Antibody recognition of an acidic surface on survivin

A protein surface crowded with carboxylates poses a problem of balance: it offers salt bridges, but each charged group buried must be repaid for the water it loses. The site studied here, on baculoviral IAP repeat-containing protein 5 (survivin), set glutamates and aspartates among lysines, a histidine and a few nonpolar side chains. The binder was an antibody Fv.

Target sequence: MGAPALPQIWQLYLKNYRIATFKNWPFLEDCACTPERMAEAGFIHCPTENEPDLAQCFFCFKELEGWEPDDNPIEEHRKHSPGCAFLTVKKQMEELTVSEFLKLDRQRAKNKIAKETNNKQKEFEETAKTTRQSIEQLAA

Starting design: VH: QVQLQESGPGLVKPSQTLSLTCSFSGFSFTDSSISVGWIRQPSGKGLEWLAHIRPSGYARYNPSLKSRLTISKDTSKNQVSLKITSVTAADTAVYFCARILIRNRLLDSWGQGTLVTVSS VL: DIQMTQSTSSLSASVGDRVTITCRASQSIYGQVNWYQQKPGKAVKLLIYWADELQSGVPSRFSGSGSGTDYTLTISSLQQEDFATYFCQQFYERPVTFGQGTKLEIK

In silico complex, binder last:
């Protein structure tokens, strides 16, 4: 992994890159859910205007918000997304063989496709509701 | 003891704006782990989540209704309000407000509900 | 969106009966379901959260179970005050969605 820069998504396999995503995170001291512990659990910070504490696992894409100071990020991640393979990895990322890493990354890619498919389904259902409402207004 | 109470107009004409107010007591609306939100139930149908608002003022809306909804808060009065624009008969429902534990979307305390009828 | 289906819209039973109400999700939700009790003109009451956790103050005759897509609410010995409509609600993904409800009527 020497001279070539890693793709941005593969950078997120490294905890320090995940830690760097935590900007204006409210739980810095005297908390169980510090940026370091959030990143150790696989989370990145994905704030929106309406969700300033939104965090997402880089691997399974599960989103969690409503964090409290005493939340244990690993326990919350396992409870809310028990099928996440990232939580079962015992080695440091630097210790994985190429074969082990690619097997892991195939699962991440499957997770991303599943999330994108669900988002497309939501867009379709939303369009269908809007179209029906417009038809009902025209028929009035 | 946590209590929530809805108030609303009862009857609204089509194309007008429906305004609802939730008054609550028995908890502090300063805790970042909670929100107050709105759910509705059309006659003979299931429950539909509409929106919620955090103590900070950050709001989230049901995507299928987002363009018509506005949720707001008045922390000094312990009130949360919802507006729905351009109402039709499909907006006739019982409207509930609830306290929500955000992490698990757990609606642990509800109001009694208020019926709003959109006349045709 | 995840659809929550309660296939039975109305169920009749007698006081003392064991009653089971079912809820099916359109995909696996890993136990991320809550159950509520609704009576006309009264505030909706939380009964069960996380599929099988009993809310404080709820009688022990209520229980929840299930996994994957299939979840149940059980009342082990039906009481007169249990006449109500029961809803499941998923919190696995946004937006939250509810089952259409099962009305429990006492014979």
């Amino acid at each position: 992994m020497g001279a070539p820069a890693l793709p941005q998504i593969w950078q997120l396999y490294l905890k320090n890159y995940r830690i760097a995503t935590f900007k204006n995170w409210p739980f810095l001291e005297d908390c169980a859910c510090t940026p370091e512990r959030m990143a150790e659990a696989g989370f990145i910070h994905c704030p929106t205007e309406n969700e300033p504490d939104l965090a997402q696992c880089f691997f399974c894409f599960k989103e969690l918000e409503g964090w409290e100071p005493d939340d244990n990020p690993i326990e919350e991640h396992r409870k809310h997304s028990p099928g996440c393979a990232f939580l079962t990895v015992k080695k440091q990322m630097e210790e994985l063989t190429v074969s082990e890493f690619l097997k892991l990354d195939r699962q991440r890619a499957k997770n991303k496709i599943a999330k994108e498919t669900n988002n497309k389904q939501k867009e379709f259902e939303e369009t269908a509701k809007t179209t029906r409402q417009s038809i009902e207004q025209l028929a009035a | 003891q946590v209590q929530l109470q809805e108030s609303g107009p009862g009857l609204v004409k089509p194309s007008q704006t429906l305004s609802l107010t939730c008054s609550f007591s028995g908890f502090s609306f300063t805790d970042s782990s909670i929100s107050v939100g709105w759910i509705r139930q059309p006659s003979g149908k299931g429950l539909e989540w509409l929106a919620h608002i955090r103590p900070s003022g950050y709001a989230r809306y049901n995507p299928s209704l987002k363009s018509r909804l506005t949720i707001s808060k008045d922390t000094s009065k312990n009130q949360v309000s919802l507006k729905i624009t351009s109402v039709t008969a499909a907006d006739t429902a019982v409207y509930f407000c609830a306290r929500i534990l955000i992490r698990n979307r757990l609606l642990d305390s509800w109001g009694q509900g208020t019926l709003v009828t959109v006349s045709s | 969106d995840i659809q929550m289906t309660q296939s039975t819209s109305s169920l009749s039973a007698s006081v003392g009966d064991r009653v089971t109400i079912t809820c099916r999700a359109s995909q696996s939700i890993y136990g991320q379901v809550n159950w509520y009790q609704q009576k006309p003109g009264k505030a909706v009451k939380l009964l069960i959260y996380w599929a099988d956790e009993l809310q404080s103050g709820v009688p022990s005759r209520f229980s929840g179970s299930g996994s994957g897509t299939d979840y149940t609410l059980t009342i082990s010995s039906l009481q007169q005050e249990d006449f109500a409509t029961y809803f499941c609600q998923q919190f696995y993904e946004r937006p939250v969605t509810f089952g259409q409800g099962t009305k429990l009527e006492i014979k």

Residues are numbered sequentially along each chain, not by an antibody scheme. At the outset, heavy-chain R54, R60, R103 and R105 and light-chain R94 paired with target carboxylates, while light-chain Q32 and W50 lay against target H80. Each step was compared with the parent, meaning the best design up to that point. All structures and outcomes were computed, and none was tested by experiment.

1. As a result of heavy-chain R60K and light-chain R94Q, predicted affinity was gained. The lysine kept the salt bridge to target E51, packed against that residue and also paired with target E65. The glutamine gave up the arginine's salt bridges to target E51, E63 and E65 but retained its backbone hydrogen bond to target K122. Less crowding of positive charge may have helped, although neither change could be credited separately. Both were carried forward.

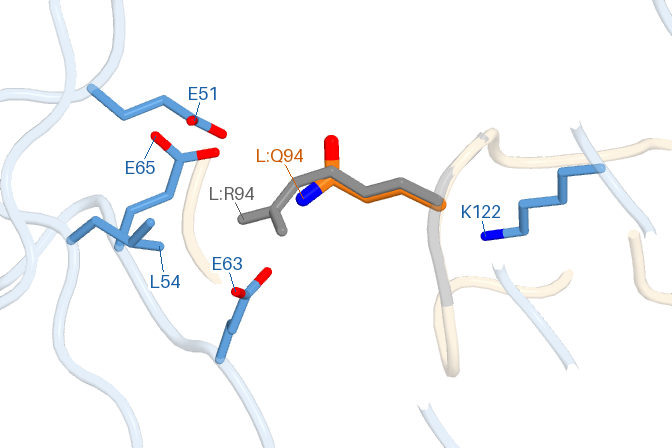
Light-chain R94Q, with the old side chain in gray, the new one in orange and target E51, L54, E63, E65 and K122 in blue. Only one of the repeated predictions is pictured each time, with dashes for its possible hydrogen bonds; only those that persist from model to model count as bonds in the text.

2. Swapped into the parent, heavy-chain S33K and I102G with light-chain Y92F severely impaired predicted binding. The serine had hydrogen-bonded to target E68, the isoleucine had rested on target E65 and G66, and the tyrosine's backbone had bonded to target K62. The variant could not be placed reliably on the target. Glycine may have removed packing and loosened CDR-H3, but the cause was not isolated. The parent was retained.

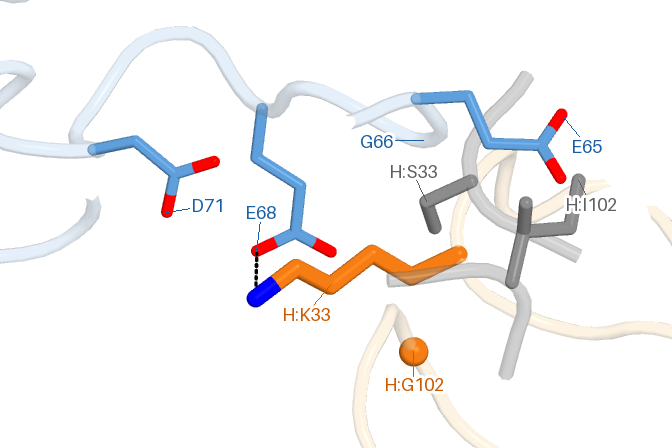
Heavy-chain S33K and I102G beside target E65, G66, E68 and D71.

3. Computed against the parent, light-chain F91G was about flat for binding. The phenylalanine had only grazed target H80, and glycine made no lasting contact. Elsewhere, heavy-chain P63 and R103 gained packing on target E126 and E76, respectively. However, R103 and heavy-chain R105 lost polar bonds to target E65, and R105 approached the like charge of target K62. These shifts may have cancelled, and the change was not kept.

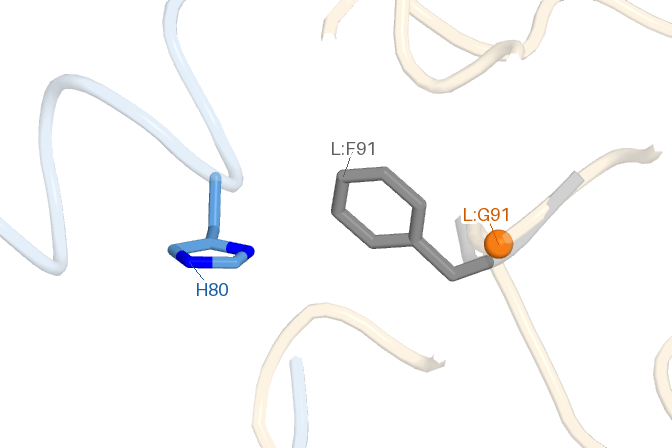
Light-chain F91G beside target H80.

4. Carrying heavy-chain F29L and N104Y with light-chain Y30G, the antibody was predicted to bind far more weakly than the parent. The asparagine had hydrogen-bonded to target H80, the light-chain tyrosine had leaned on target P82, and the phenylalanine had made no persistent contact. No dependable model of the complex emerged, so crowding of H80 by the new ring was only one possible cause. The changes were discarded.

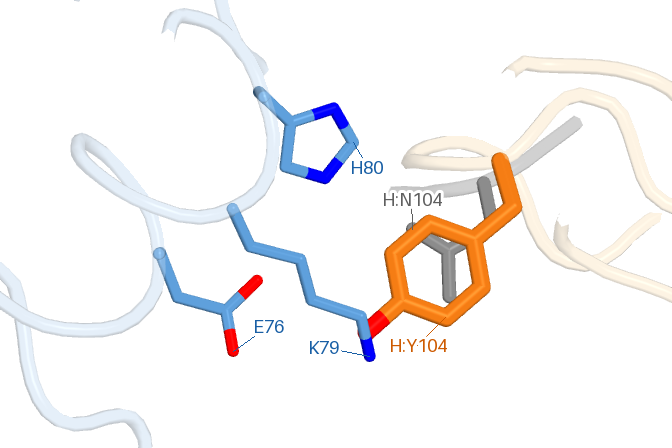
Heavy-chain N104Y with target E76, K79 and H80.

5. The light-chain Y30D change helped predicted binding. Aspartate packed against target P82 as tyrosine had, while light-chain Q32 gained a hydrogen bond to target K62 and light-chain E93 settled against target K122. The ring thus seemed dispensable, and a smaller, acidic residue may have let the light chain sit better near these lysines. This variant became the parent.

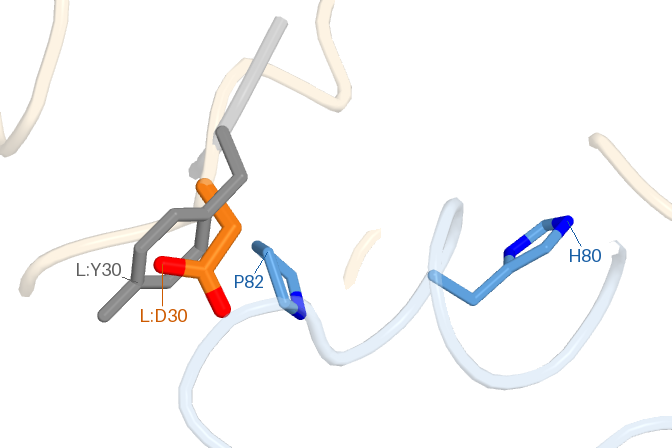
Light-chain Y30D with target H80 and P82.

6. As a result of heavy-chain S56Q and A59P with light-chain Q94R, modelled affinity rose. Where alanine had scarcely reached target N50, proline packed against it and made a backbone hydrogen bond, and heavy-chain K60 also closed onto N50. The restored arginine exchanged a hydrogen bond to target E65 for salt bridges to target E51 and E63. Heavy-chain position 56 made no steady contact in either form. Proline may have steadied CDR-H2, though its share was not isolated. All three changes were carried forward.

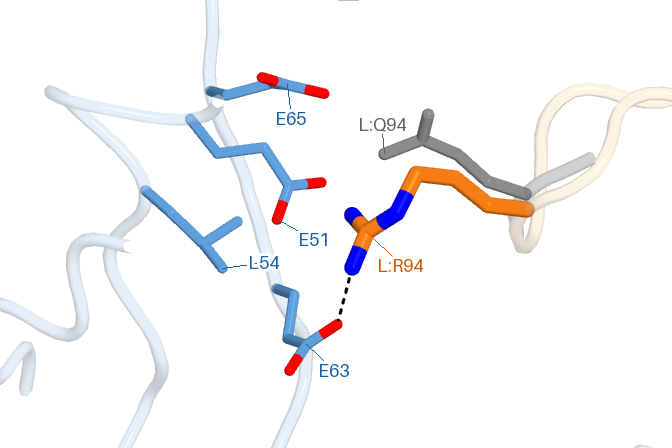
Light-chain Q94R with target E51, L54, E63 and E65.

7. Swapped into the parent, heavy-chain S35A did not appreciably alter predicted binding. Neither residue engaged the target steadily, so removing this CDR-H1 hydroxyl cost no interface bond. The parent stood.

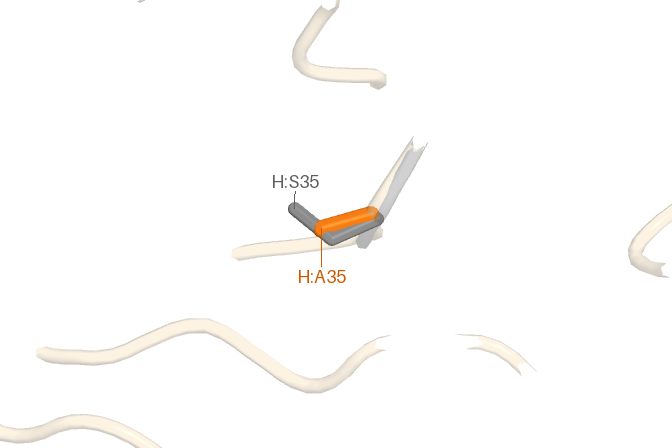
Heavy-chain S35A, with no target residue near enough to be drawn.

8. When heavy-chain D31T and S32P with light-chain R94S were computed against the parent, the outcome was essentially flat. In CDR-H1, position 31 remained out of steady contact, and proline lost the serine's faint touch on target F27 and W67. Light-chain S94 surrendered the salt bridges to target E51 and E63, while heavy-chain K60 paired with target E65, perhaps in compensation. None of the changes was adopted.

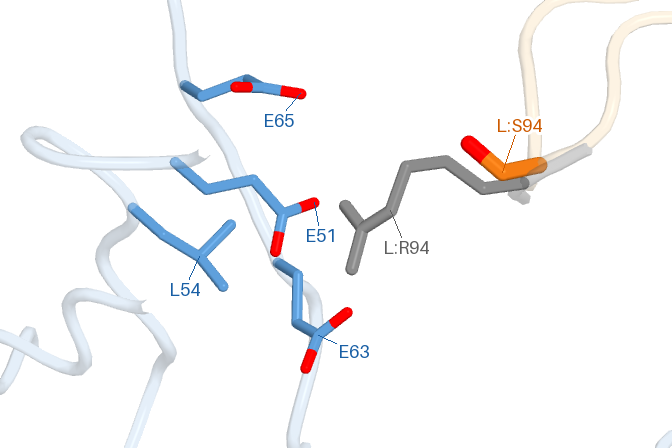
Light-chain R94S with target E51, L54, E63 and E65.

9. Carrying heavy-chain D31T alone, the antibody was expected to bind much as the parent did. Neither aspartate nor threonine had a regular partner on the target, which probably explained why removing the negative charge mattered little. The change was left out.

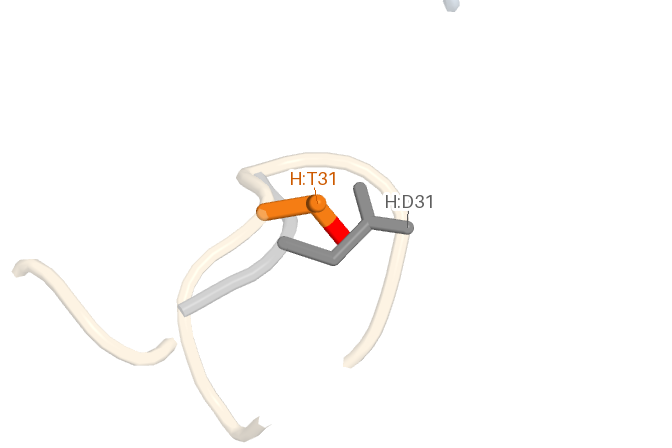
Heavy-chain D31T, with no target residue within drawing range.

10. The heavy-chain R103I change greatly hurt predicted binding. This CDR-H3 arginine had packed against target L64, W67 and H80, hydrogen-bonded to the backbone of target E65 and G66, and formed salt bridges with target D71 and E76. The variant had no trustworthy bound arrangement. Short, branched and nonpolar, isoleucine presumably could replace neither the reach nor the polar bonds of arginine, which was kept.

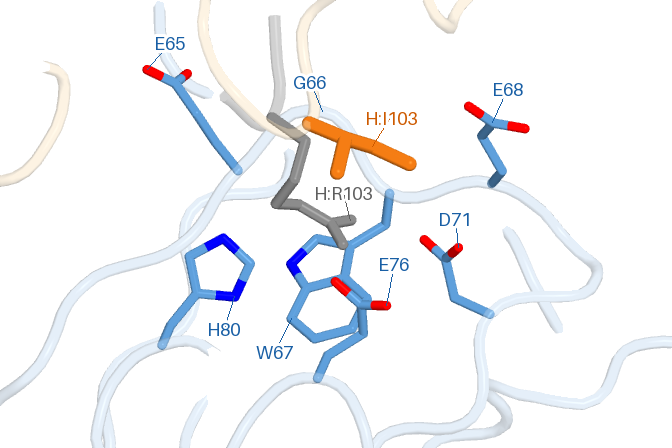
Heavy-chain R103I, laid onto the parent's pose, with target E65, G66, W67, D71, E76 and H80.

11. As a result of light-chain R94S alone, predicted affinity was neither clearly gained nor lost. As in step 8, the salt bridges to target E51 and E63 disappeared, the backbone bond to target K122 survived, and heavy-chain K60 paired with target E65. The arginine's ion pairs apparently offered little net advantage when a nearby lysine could serve the same acidic cluster. The parent was unchanged.

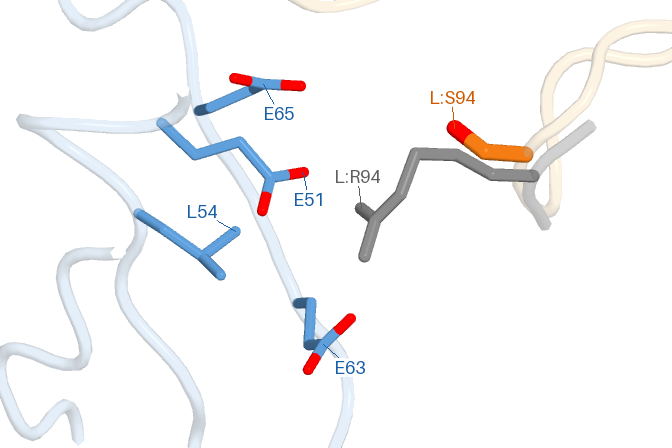
Light-chain R94S beside target E51, L54, E63 and E65.

12. Swapped into the parent, heavy-chain R103G and light-chain R94E sharply impaired modelled binding. The complex was too uncertain for new contacts to be assigned. Glycine removed the side chain that had reached target D71 and E76, a loss that step 10 suggested could suffice. Glutamate may have added repulsion where arginine had paired with target E51 and E63. Neither change was kept.

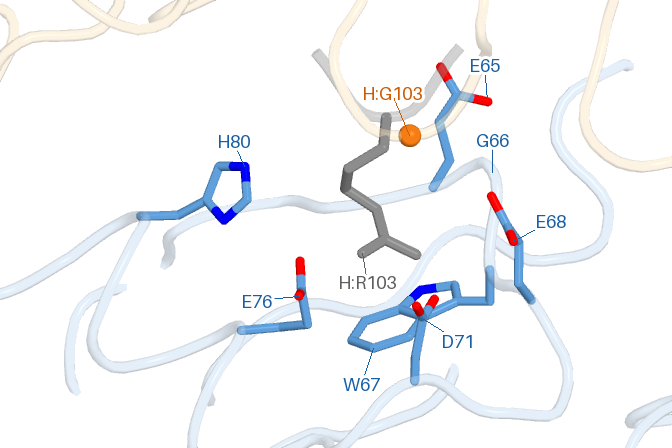
Heavy-chain R103G, laid onto the parent's pose, with target E65, G66, W67, D71, E76 and H80.

13. Computed against the parent, light-chain Q32E, Y92D and R94S were together negative for binding. The new carboxylates formed salt bridges with target K62. E32 still hydrogen-bonded to target H80, but lacked the glutamine's packing and its bond to that residue's backbone. S94 again lost the ion pairs with target E51 and E63 as heavy-chain K60 took up target E65. Since R94S alone had been neutral, suspicion fell on the acids, whose dehydration and mutual repulsion may have outweighed their bridges. The set was rejected.

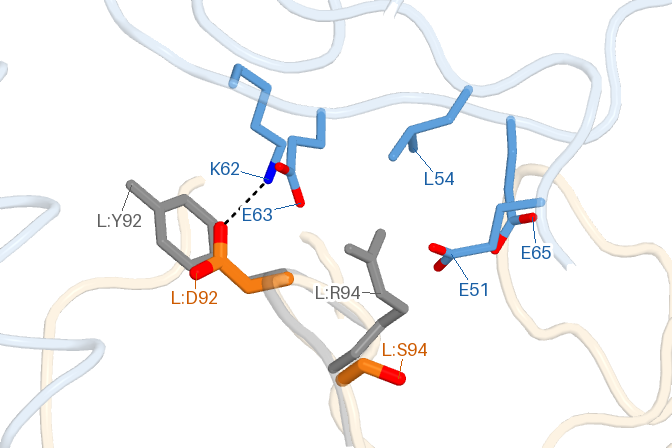
Light-chain R94S and Y92D with target E51, L54, K62, E63 and E65.

14. Carrying heavy-chain R54N, the antibody was predicted to be a weaker binder than the parent. The CDR-H2 arginine had bridged target D53 and E65, whereas the shorter, neutral asparagine held no lasting contact. Heavy-chain P59 also lost its packing on target N50. Heavy-chain K60 picked up E65, but this apparently fell short of repairing the loss, and the arginine stayed.

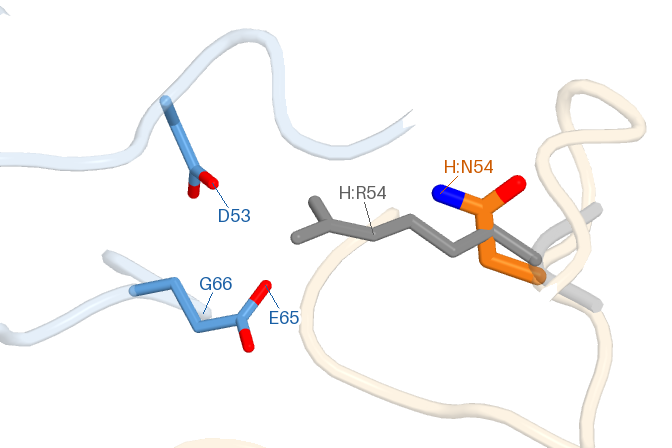
Heavy-chain R54N with target D53, E65 and G66.

15. The combination of heavy-chain S33Y and K60N with light-chain F91Y was roughly neutral for predicted binding. Heavy-chain Y33 lost the serine's hydrogen bond to target E68 but lay against both E68 and target G66. The asparagine traded the lysine's packing and its salt bridge with target E51 for a hydrogen bond to the backbone of target N50. Light-chain Y91 only brushed target H80, as before. Gains and losses may have balanced, and the parent remained.

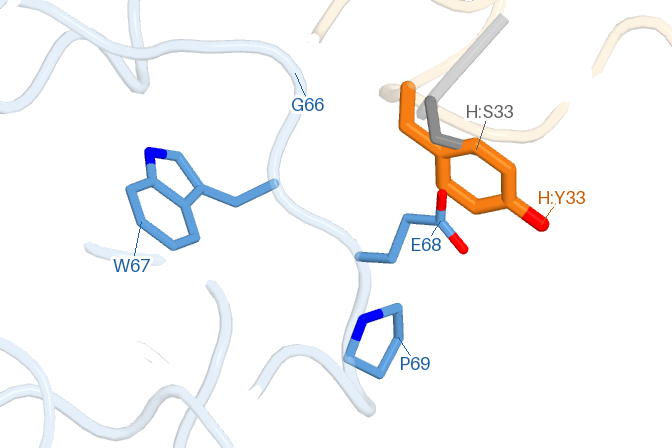
Heavy-chain S33Y with target G66, W67, E68 and P69.

The best design overall came from step 6 and differed from the start by heavy-chain S56Q, A59P and R60K and light-chain Y30D. Its interface was modelled with confidence, and its predicted binding was far better than that of the starting design.

Final design: VH: QVQLQESGPGLVKPSQTLSLTCSFSGFSFTDSSISVGWIRQPSGKGLEWLAHIRPQGYPKYNPSLKSRLTISKDTSKNQVSLKITSVTAADTAVYFCARILIRNRLLDSWGQGTLVTVSS VL: DIQMTQSTSSLSASVGDRVTITCRASQSIDGQVNWYQQKPGKAVKLLIYWADELQSGVPSRFSGSGSGTDYTLTISSLQQEDFATYFCQQFYERPVTFGQGTKLEIK

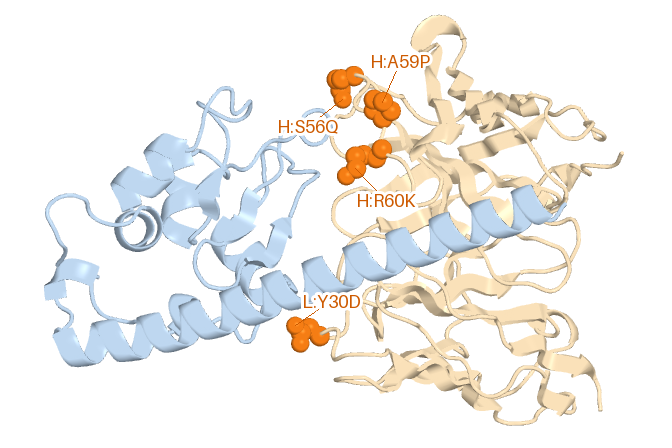
The whole final complex, with the target in pale blue, the binder in pale orange and side chains that differ from the start as orange spheres.

Above all, the predictions favored long, positively charged side chains at two heavy-chain positions: R103, reaching target D71 and E76, and R54, spanning target D53 and E65. They preferred aspartate to tyrosine at light-chain position 30, beside target P82. Heavy-chain P59 and K60 appeared to suit target N50 and E51, although each arrived with other changes. Heavy-chain I102 and N104 seemed worth preserving for packing and hydrogen bonding, again on combined evidence only. Light-chain position 94 accepted serine in place of arginine, and light-chain 91 and heavy-chain 31 and 35 tolerated the changes tried.

The predictions argued against short, uncharged replacements for the two key arginines, and probably against placing acids at both light-chain 32 and 92 around target K62. On this surface, they rewarded the placement of a charge more than the mere addition of salt bridges.